Changing a minibinder's side chains against a Nitrosopumilus protein

The target is the Nitrosopumilus output domain-containing protein, from Archaea.

Target sequence: MYANQEQIGKALVTLAAQKALVDIGKPAYDKVVEMLYSKYHCYLPDCYEHPEYLSKVLKALFGRAGDVIAESIRTQLEDFMYKKPIANFLEIICR

Starting minibinder sequence: GEEALRKKKERYIRILETRLAELQAAPDRNSDEGQLKIRITKFLIRQAKEADLALFYLRLKNIEFLIPVIMN

The two are predicted to dock like this:
Amino acid sequence: MYANQEQIGKALVTLAAQKALVDIGKPAYDKVVEMLYSKYHCYLPDCYEHPEYLSKVLKALFGRAGDVIAESIRTQLEDFMYKKPIANFLEIICR
Amino acid sequence: GEEALRKKKERYIRILETRLAELQAAPDRNSDEGQLKIRITKFLIRQAKEADLALFYLRLKNIEFLIPVIMN
């Protein structure tokens, strides 16, 4: 395997989040990336290890609509829930 | 341009669908590694089919990262 499991998880989470946000609109995606950097000094792949950052940013920017974004991410990643880090990530962003 | 990107996306989907068939027929398809490759390939196919061209372009680097994982 050329990449470790952590790097694979980061890529999967990033792809799912990008789709969910861009489905809303490119400006929504840009605002999430901007707030992650300004508040937590991190990027989307880092939310794999810090799902609470993404959860807080979605609620701050979108309120209840953040739940729809989180559910889109969960649906895209459901085949990977057997992997504990993915299951934990989804549990935190969807609560 | 846009036509070149559309053709790249179509080719990418064909390559992934061919790879998925190979992985599902492989002797190690039921191993942890074989199953992970199958799941990633299915995920990438779905992502590509559901993406418009702008989203496909945005995520090319992440797609390129996962390709060696499933092709090895």
């Amino acid at each position: 395997m050329y990449a470790n499991q952590e790097q694979i998880g980061k890529a999967l989470v990033t792809l799912a989040a990008q789709k969910a946000l861009v489905d809303i609109g490119k400006p929504a995606y840009d605002k999430v990336v901007e707030m992650l950097y300004s508040k937590y000094h991190c990027y989307l792949p880092d939310c794999y290890e810090h799902p609470e950052y993404l959860s807080k940013v979605l609620k701050a920017l979108f309120g209840r609509a953040g739940d729809v974004i989180a559910e889109s991410i969960r649906t895209q990643l459901e085949d990977f829930m057997y992997k504990k880090p993915i299951a934990n990530f989804l549990e935190i962003i969807c609560r | 341009g846009e036509e070149a990107l559309r053709k790249k996306k179509e080719r990418y989907i064909r390559i992934l669908e061919t790879r998925l068939a190979e992985l599902q027929a492989a002797p190690d398809r039921n191993s942890d590694e074989g199953q992970l490759k199958i799941r990633i390939t299915k995920f990438l196919i779905r992502q590509a089919k559901e993406a418009d061209l702008a989203l496909f372009y945005l995520r090319l680097k992440n797609i390129e990262f996962l390709i060696p994982v499933i092709m090895n």

All structures and changes in binding described here are computed predictions, with nothing measured at the bench.

Q: In the binder's second helix, Arg39 hydrogen-bonds to the backbone of target Asp79 and rests against target Phe80 and Tyr82, while Gln47 hydrogen-bonds to target Gln76. What does Arg39Glu + Gln47Asn do?

A: It brings a large predicted loss, and the binder no longer has a reliable placement on the target. Glutamate may be repelled by Asp79, and the shorter asparagine may fall short of Gln76, but this variant cannot separate the two effects.

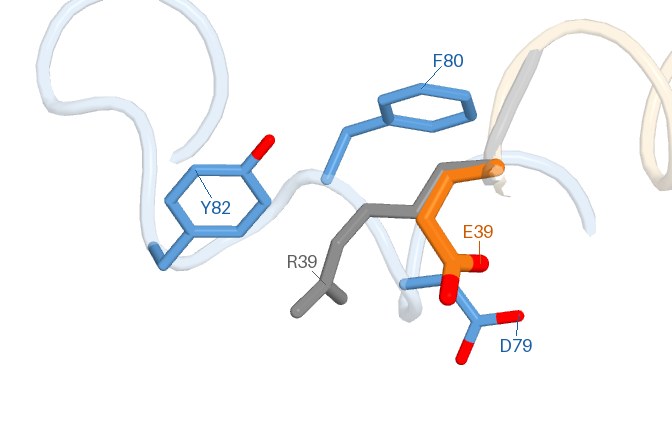
Arg39Glu beside target Asp79, Phe80 and Tyr82, with the old side chain gray, the new one orange and target residues blue. The close-ups each come from a single predicted structure, whose polar contacts are dashed; only those that persist from model to model count as bonds in the text.

Q: Binder Phe43, also in the second helix, sits among target Leu12, Leu15, Gln76, Leu77 and Phe80. How does Phe43Ser fare?

A: This variant is predicted to bind more weakly. Serine keeps only the contact with Phe80, and binder Gln47 loses its hydrogen bond to Gln76. New contacts appear elsewhere, but a small polar side chain probably leaves this largely hydrophobic pocket underfilled.

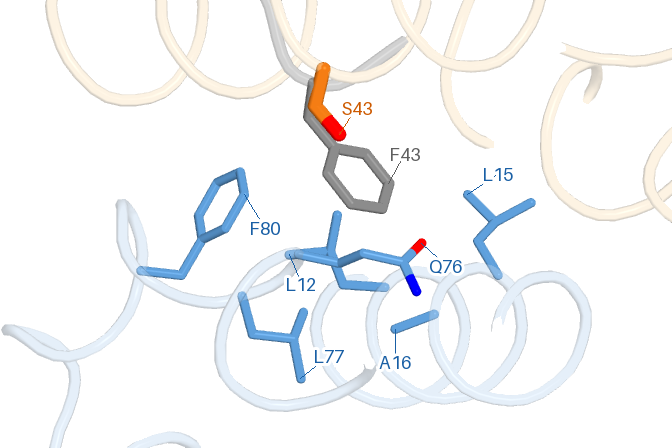
Phe43Ser among target Leu12, Leu15, Gln76, Leu77 and Phe80.

Q: What if the same ring, between the target's leucines and Phe80, is replaced through Phe43Lys?

A: The predicted loss is large, and no dependable bound arrangement emerges. Lysine has a long carbon chain but ends in a charge, which is probably costly to bury among these nonpolar side chains.

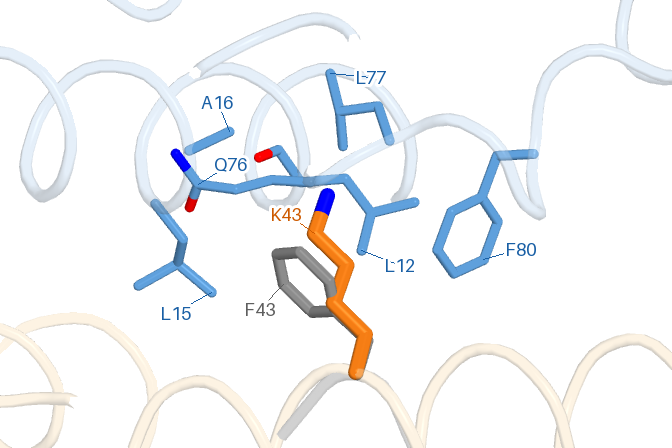
Phe43Lys laid onto the parent's pose, with target Leu12, Leu15, Leu77 and Phe80.

Q: Lys7, in the binder's first helix, makes no lasting contact with the target. Does Lys7Arg matter?

A: Predicted binding is about the same, so the parent sequence keeps lysine. Arginine also stays clear of the target, and exchanging one positive side chain for another away from the interface would be expected to alter little.

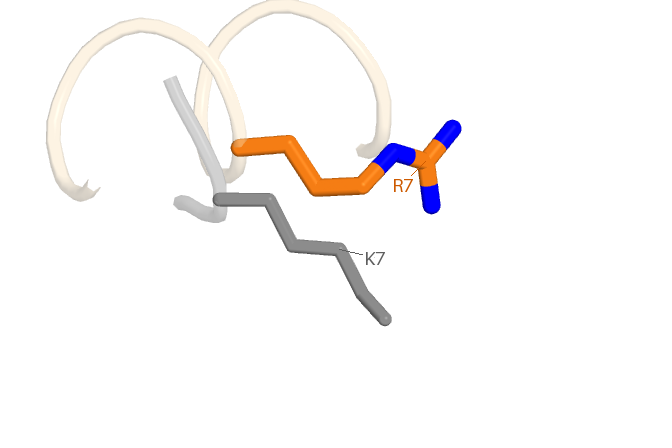
Lys7Arg, with no target residue near enough to be drawn.

Q: Asn72, in the loop that ends the binder, lies against target Tyr2. What comes of Asn72Leu?

A: The variant is expected to be a weaker binder. Leucine leaves Tyr2 and only grazes target Met1, while binder Leu36 picks up target Phe80. The chain end may offer a hydrophobic side chain little shelter, though the contacts do not settle the cause.

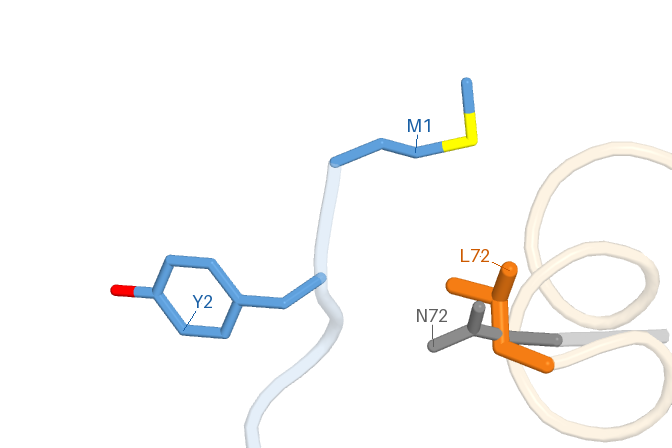
Asn72Leu near target Met1 and Tyr2.

Q: In the binder's third helix, Leu66 fits against target Ile8 and Ala11. What happens with Leu66Tyr?

A: Binding is predicted to be much weaker. Tyrosine keeps Ala11 but trades Ile8 for target Pro45. Farther away, binder Glu50 loses its salt bridge to target Lys19, and binder Asn62 and Phe65 part from target Leu15 and Gln7, respectively. Such scattered effects suggest that the bulky ring shifts how the whole binder sits.

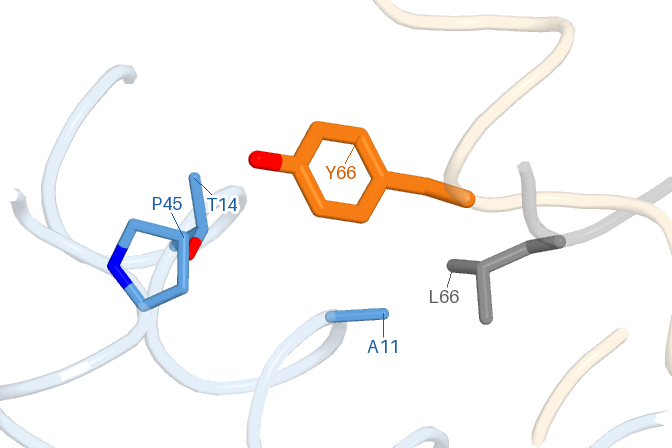
Leu66Tyr, with the old binder laid onto the new pose, near target Ala11, Thr14 and Pro45.

Q: And Leu66Val, at that same spot against target Ile8 and Ala11?

A: This too is a large predicted loss. Valine loses Ile8 and just brushes Ala11. It is shorter than leucine and less at home in a helix, so together with the tyrosine result it points to a site that needs a close match in size and shape.

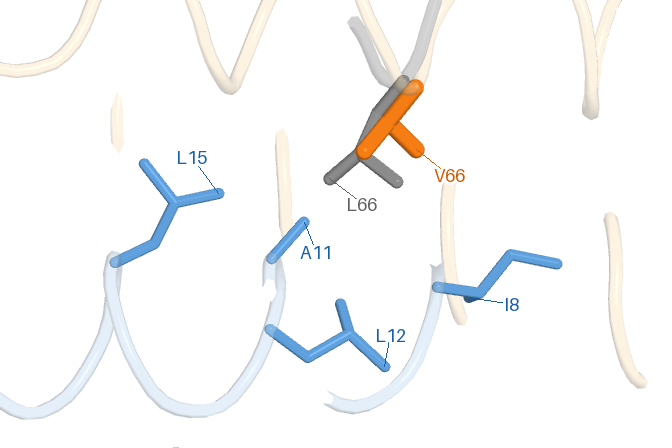
Leu66Val with target Ile8, Ala11, Leu12 and Leu15.

Q: Next door in the binder, Phe65 touches target Ala3, Gln7 and Ala11. What is the effect of Phe65Asn?

A: There is no clear predicted difference, and the parent sequence stands. Asparagine retains only a faint touch on Ala3, so the ring's contacts apparently add little. A residue can lie in the interface without being essential to it.

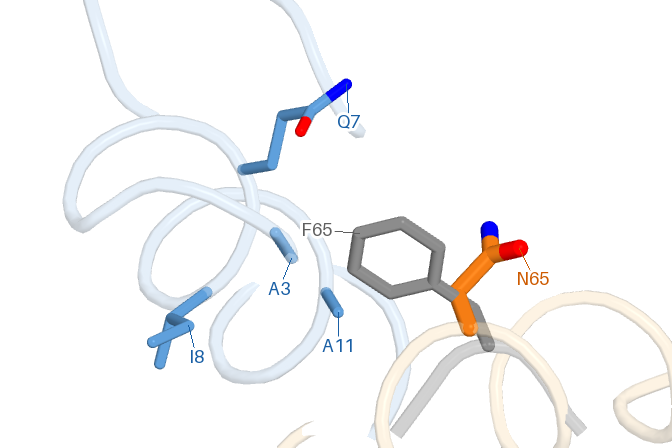
Phe65Asn with target Ala3, Gln7, Ile8 and Ala11.

Q: Leu44, in the binder's second helix, makes only glancing contact with target Leu15. How does Leu44Phe turn out?

A: It is expected to be a far weaker binder, and its position on the target becomes uncertain. Leucine's slight target contact does not explain so large an effect. Its shape may instead matter to the way the binder's own helices fit together.

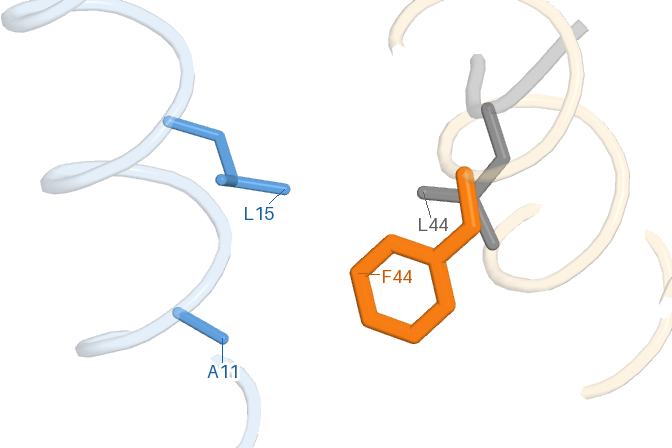
Leu44Phe near target Ala11 and Leu15.

Q: Binder Gln47 hydrogen-bonds to target Gln76. What does Gln47Arg do?

A: It gives a predicted gain and becomes part of the parent sequence. Arginine keeps the hydrogen bond and also lies against Gln76, probably helped by its longer reach. Binder Leu36, Arg59 and Asn62 gain contacts with target Phe80, Lys19 and Ala11, respectively, although the salt bridge from binder Glu50 to Lys19 is lost.

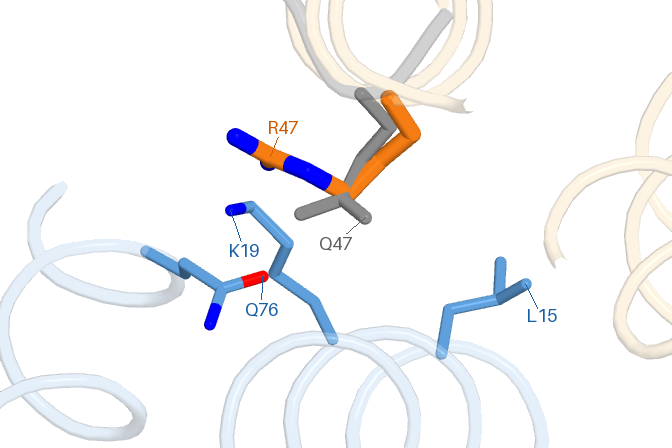
Gln47Arg with target Leu15, Lys19 and Gln76.

Q: In the new parent's third helix, Leu55 touches target Gln18, Lys19 and Val22, and Leu58 touches target Gln18 and Tyr29. What follows from Leu55Phe + Leu58Ala?

A: The pair is predicted to bind much more weakly. Phenylalanine reaches only Val22, and alanine has no stable partner. Binder Arg59 moves from target Leu15 to Tyr29, and binder Phe43 loses target Leu77. The leucines may help seat this helix, but neither change can be blamed alone.

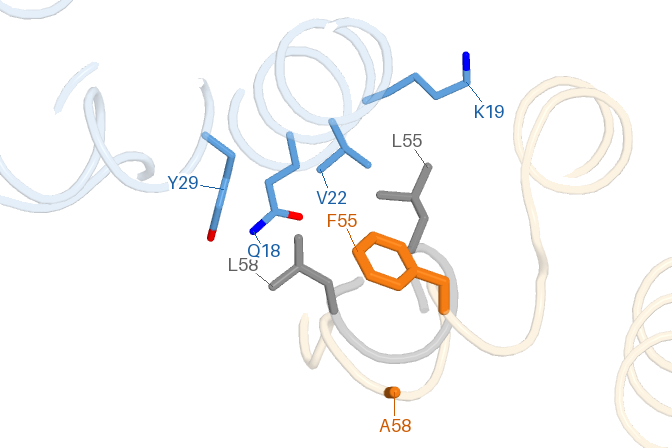
Leu55Phe + Leu58Ala with target Gln18, Lys19, Val22 and Tyr29.

Q: Leu36, in the binder's second helix, touches target Phe80, while Ile70, in the third, has no consistent target contact. What about Leu36Phe + Ile70Val?

A: This variant is predicted to bind more tightly, and both changes are carried forward. Phenylalanine keeps Phe80 and adds target Gln5, Ile8 and Lys83. Valine stays off the target, and binder Leu55 loses target Gln18. The broader ring is the likelier source of the gain, though neither change is tested by itself.

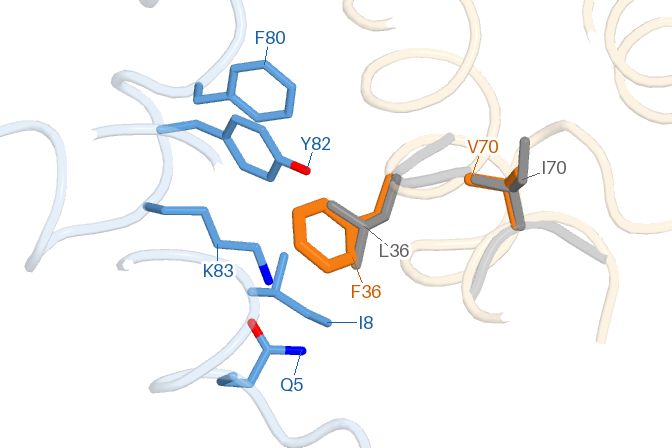
Leu36Phe + Ile70Val with target Gln5, Ile8, Phe80, Tyr82 and Lys83.

Q: Binder Arg39 still hydrogen-bonds to the backbone of target Asp79 and leans on target Phe80 and Tyr82. Binder Asn62, in the third helix, meets target Ala11, Thr14 and Leu15. How does Arg39Met + Asn62Gln compare?

A: The result is a large predicted loss. Both new side chains keep the same neighbors, but methionine cannot donate the hydrogen bond, and a salt bridge between binder Arg46 and Asp79 also disappears. Losing these polar links is a plausible cause, although the longer glutamine may contribute.

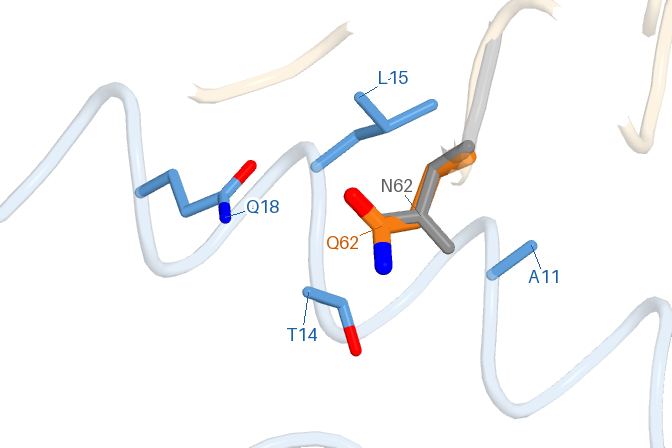
Asn62Gln with target Ala11, Thr14, Leu15 and Gln18.

Q: Arg59, in the binder's third helix, hydrogen-bonds to the backbone of target Leu15 and lies against both that residue and target Lys19. What happens with Arg59Gln?

A: The variant is expected to be a stronger binder and becomes the parent sequence. Glutamine still touches Leu15 but gives up the hydrogen bond and Lys19. Binder Glu50 regains its salt bridge to Lys19, binder Leu55 returns to target Gln18, and binder Leu58 trades packing against Gln18 for a backbone hydrogen bond to it. Removing a positive charge beside Lys19 may ease repulsion and let these neighbors settle.

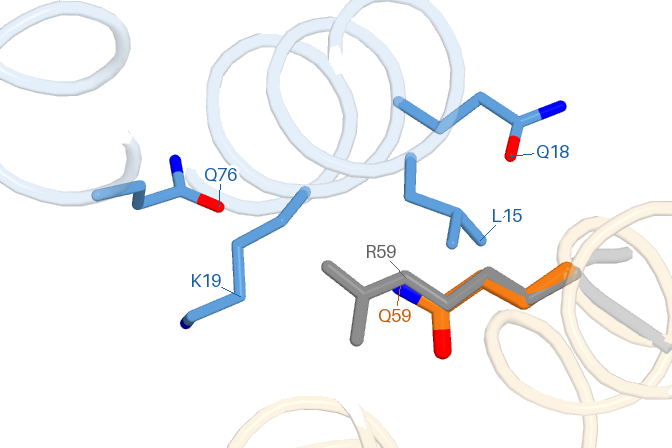
Arg59Gln with target Leu15, Gln18, Lys19 and Gln76.

Q: Binder Leu44 still only skims target Leu15. What does Leu44Met do?

A: Predicted binding falls sharply. Methionine skims Leu15 just as leucine does, but binder Leu66 loses target Ile8. With both phenylalanine and methionine disfavored, hydrophobicity alone seems insufficient here, and leucine's particular shape may support the interface from behind.

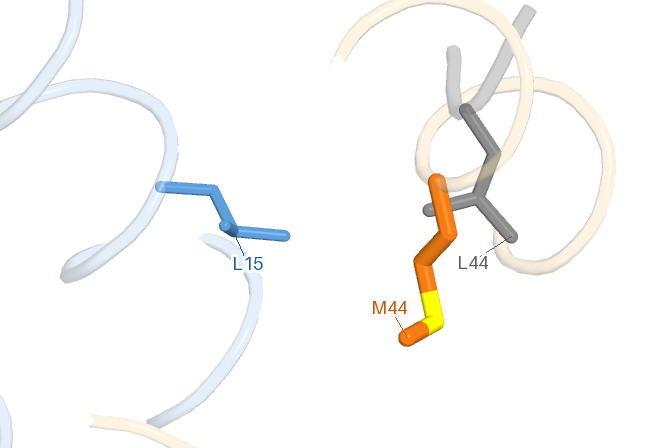
Leu44Met beside target Leu15.

Q: In the current parent, the binder's terminal Asn72 makes only light contact with target Tyr2. How does Asn72Gln fare?

A: The prediction is essentially unchanged, and asparagine stays. Glutamine brushes target Met1 instead, as leucine does at this position. Its polarity may suit the chain end better than leucine's greasy side chain, though the two variants have different parents.

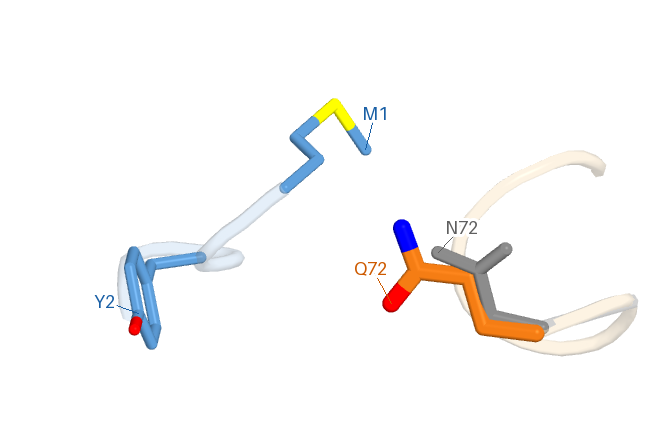
Asn72Gln near target Met1 and Tyr2.

Q: Binder Phe36 spans target Gln5, Ile8, Phe80 and Lys83. What comes of Phe36Trp?

A: It is predicted to bind about as well as the parent sequence, which keeps phenylalanine. Tryptophan touches the same residues, suggesting that the site has room for a larger ring but gains nothing from it.

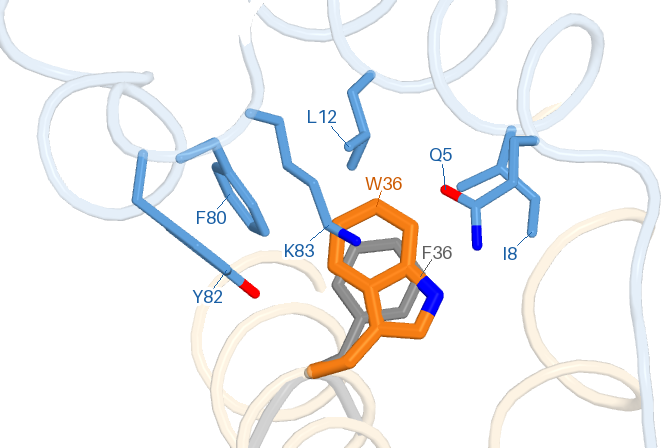
Phe36Trp with target Gln5, Ile8, Phe80 and Lys83.

The best design overall carries Leu36Phe + Gln47Arg + Arg59Gln + Ile70Val. It is predicted to bind much more tightly than the starting sequence, through a confidently modelled interface.

Final sequence: GEEALRKKKERYIRILETRLAELQAAPDRNSDEGQFKIRITKFLIRRAKEADLALFYLQLKNIEFLIPVVMN

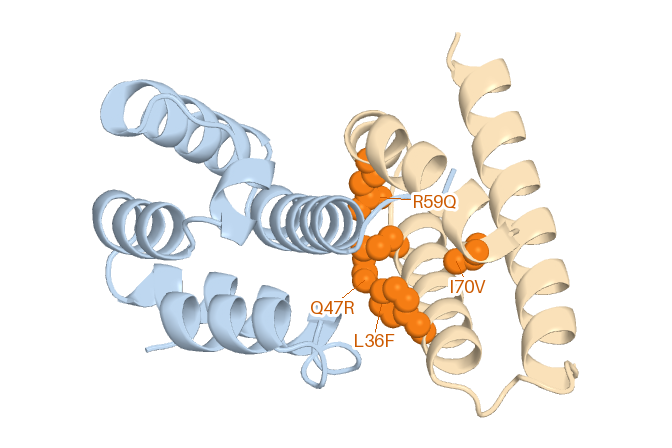
The final complex, with the target pale blue, the binder pale orange and side chains that differ from the start as orange spheres.

The predictions favor a binder that lays two helices across the target with well-fitted hydrophobic side chains at the center. Binder position 43 favors phenylalanine in the pocket lined by target Leu12, Leu15, Leu77 and Phe80, and position 66 favors leucine against target Ile8 and Ala11. An aromatic ring at binder position 36, either phenylalanine or tryptophan, bridges target Ile8 and Phe80, although its benefit is seen only alongside Ile70Val. Leucine is also preferred at binder position 44 and, judged as a pair, at 55 and 58.

Around that center, the favored binder residues are polar: Arg47 against target Gln76, Arg39 and Arg46 at target Asp79, and a neutral Gln59 near the salt bridge from Glu50 to target Lys19. Of these, only positions 47 and 59 are tested by single changes. Binder positions 7 and 65 tolerate the changes tried.

The predictions argue against a small polar or charged residue at binder position 43, tyrosine or valine at 66, phenylalanine or methionine at 44, and leucine at 72. More tentatively, they argue against giving up the arginine at 39 and its hydrogen bond to the target's backbone.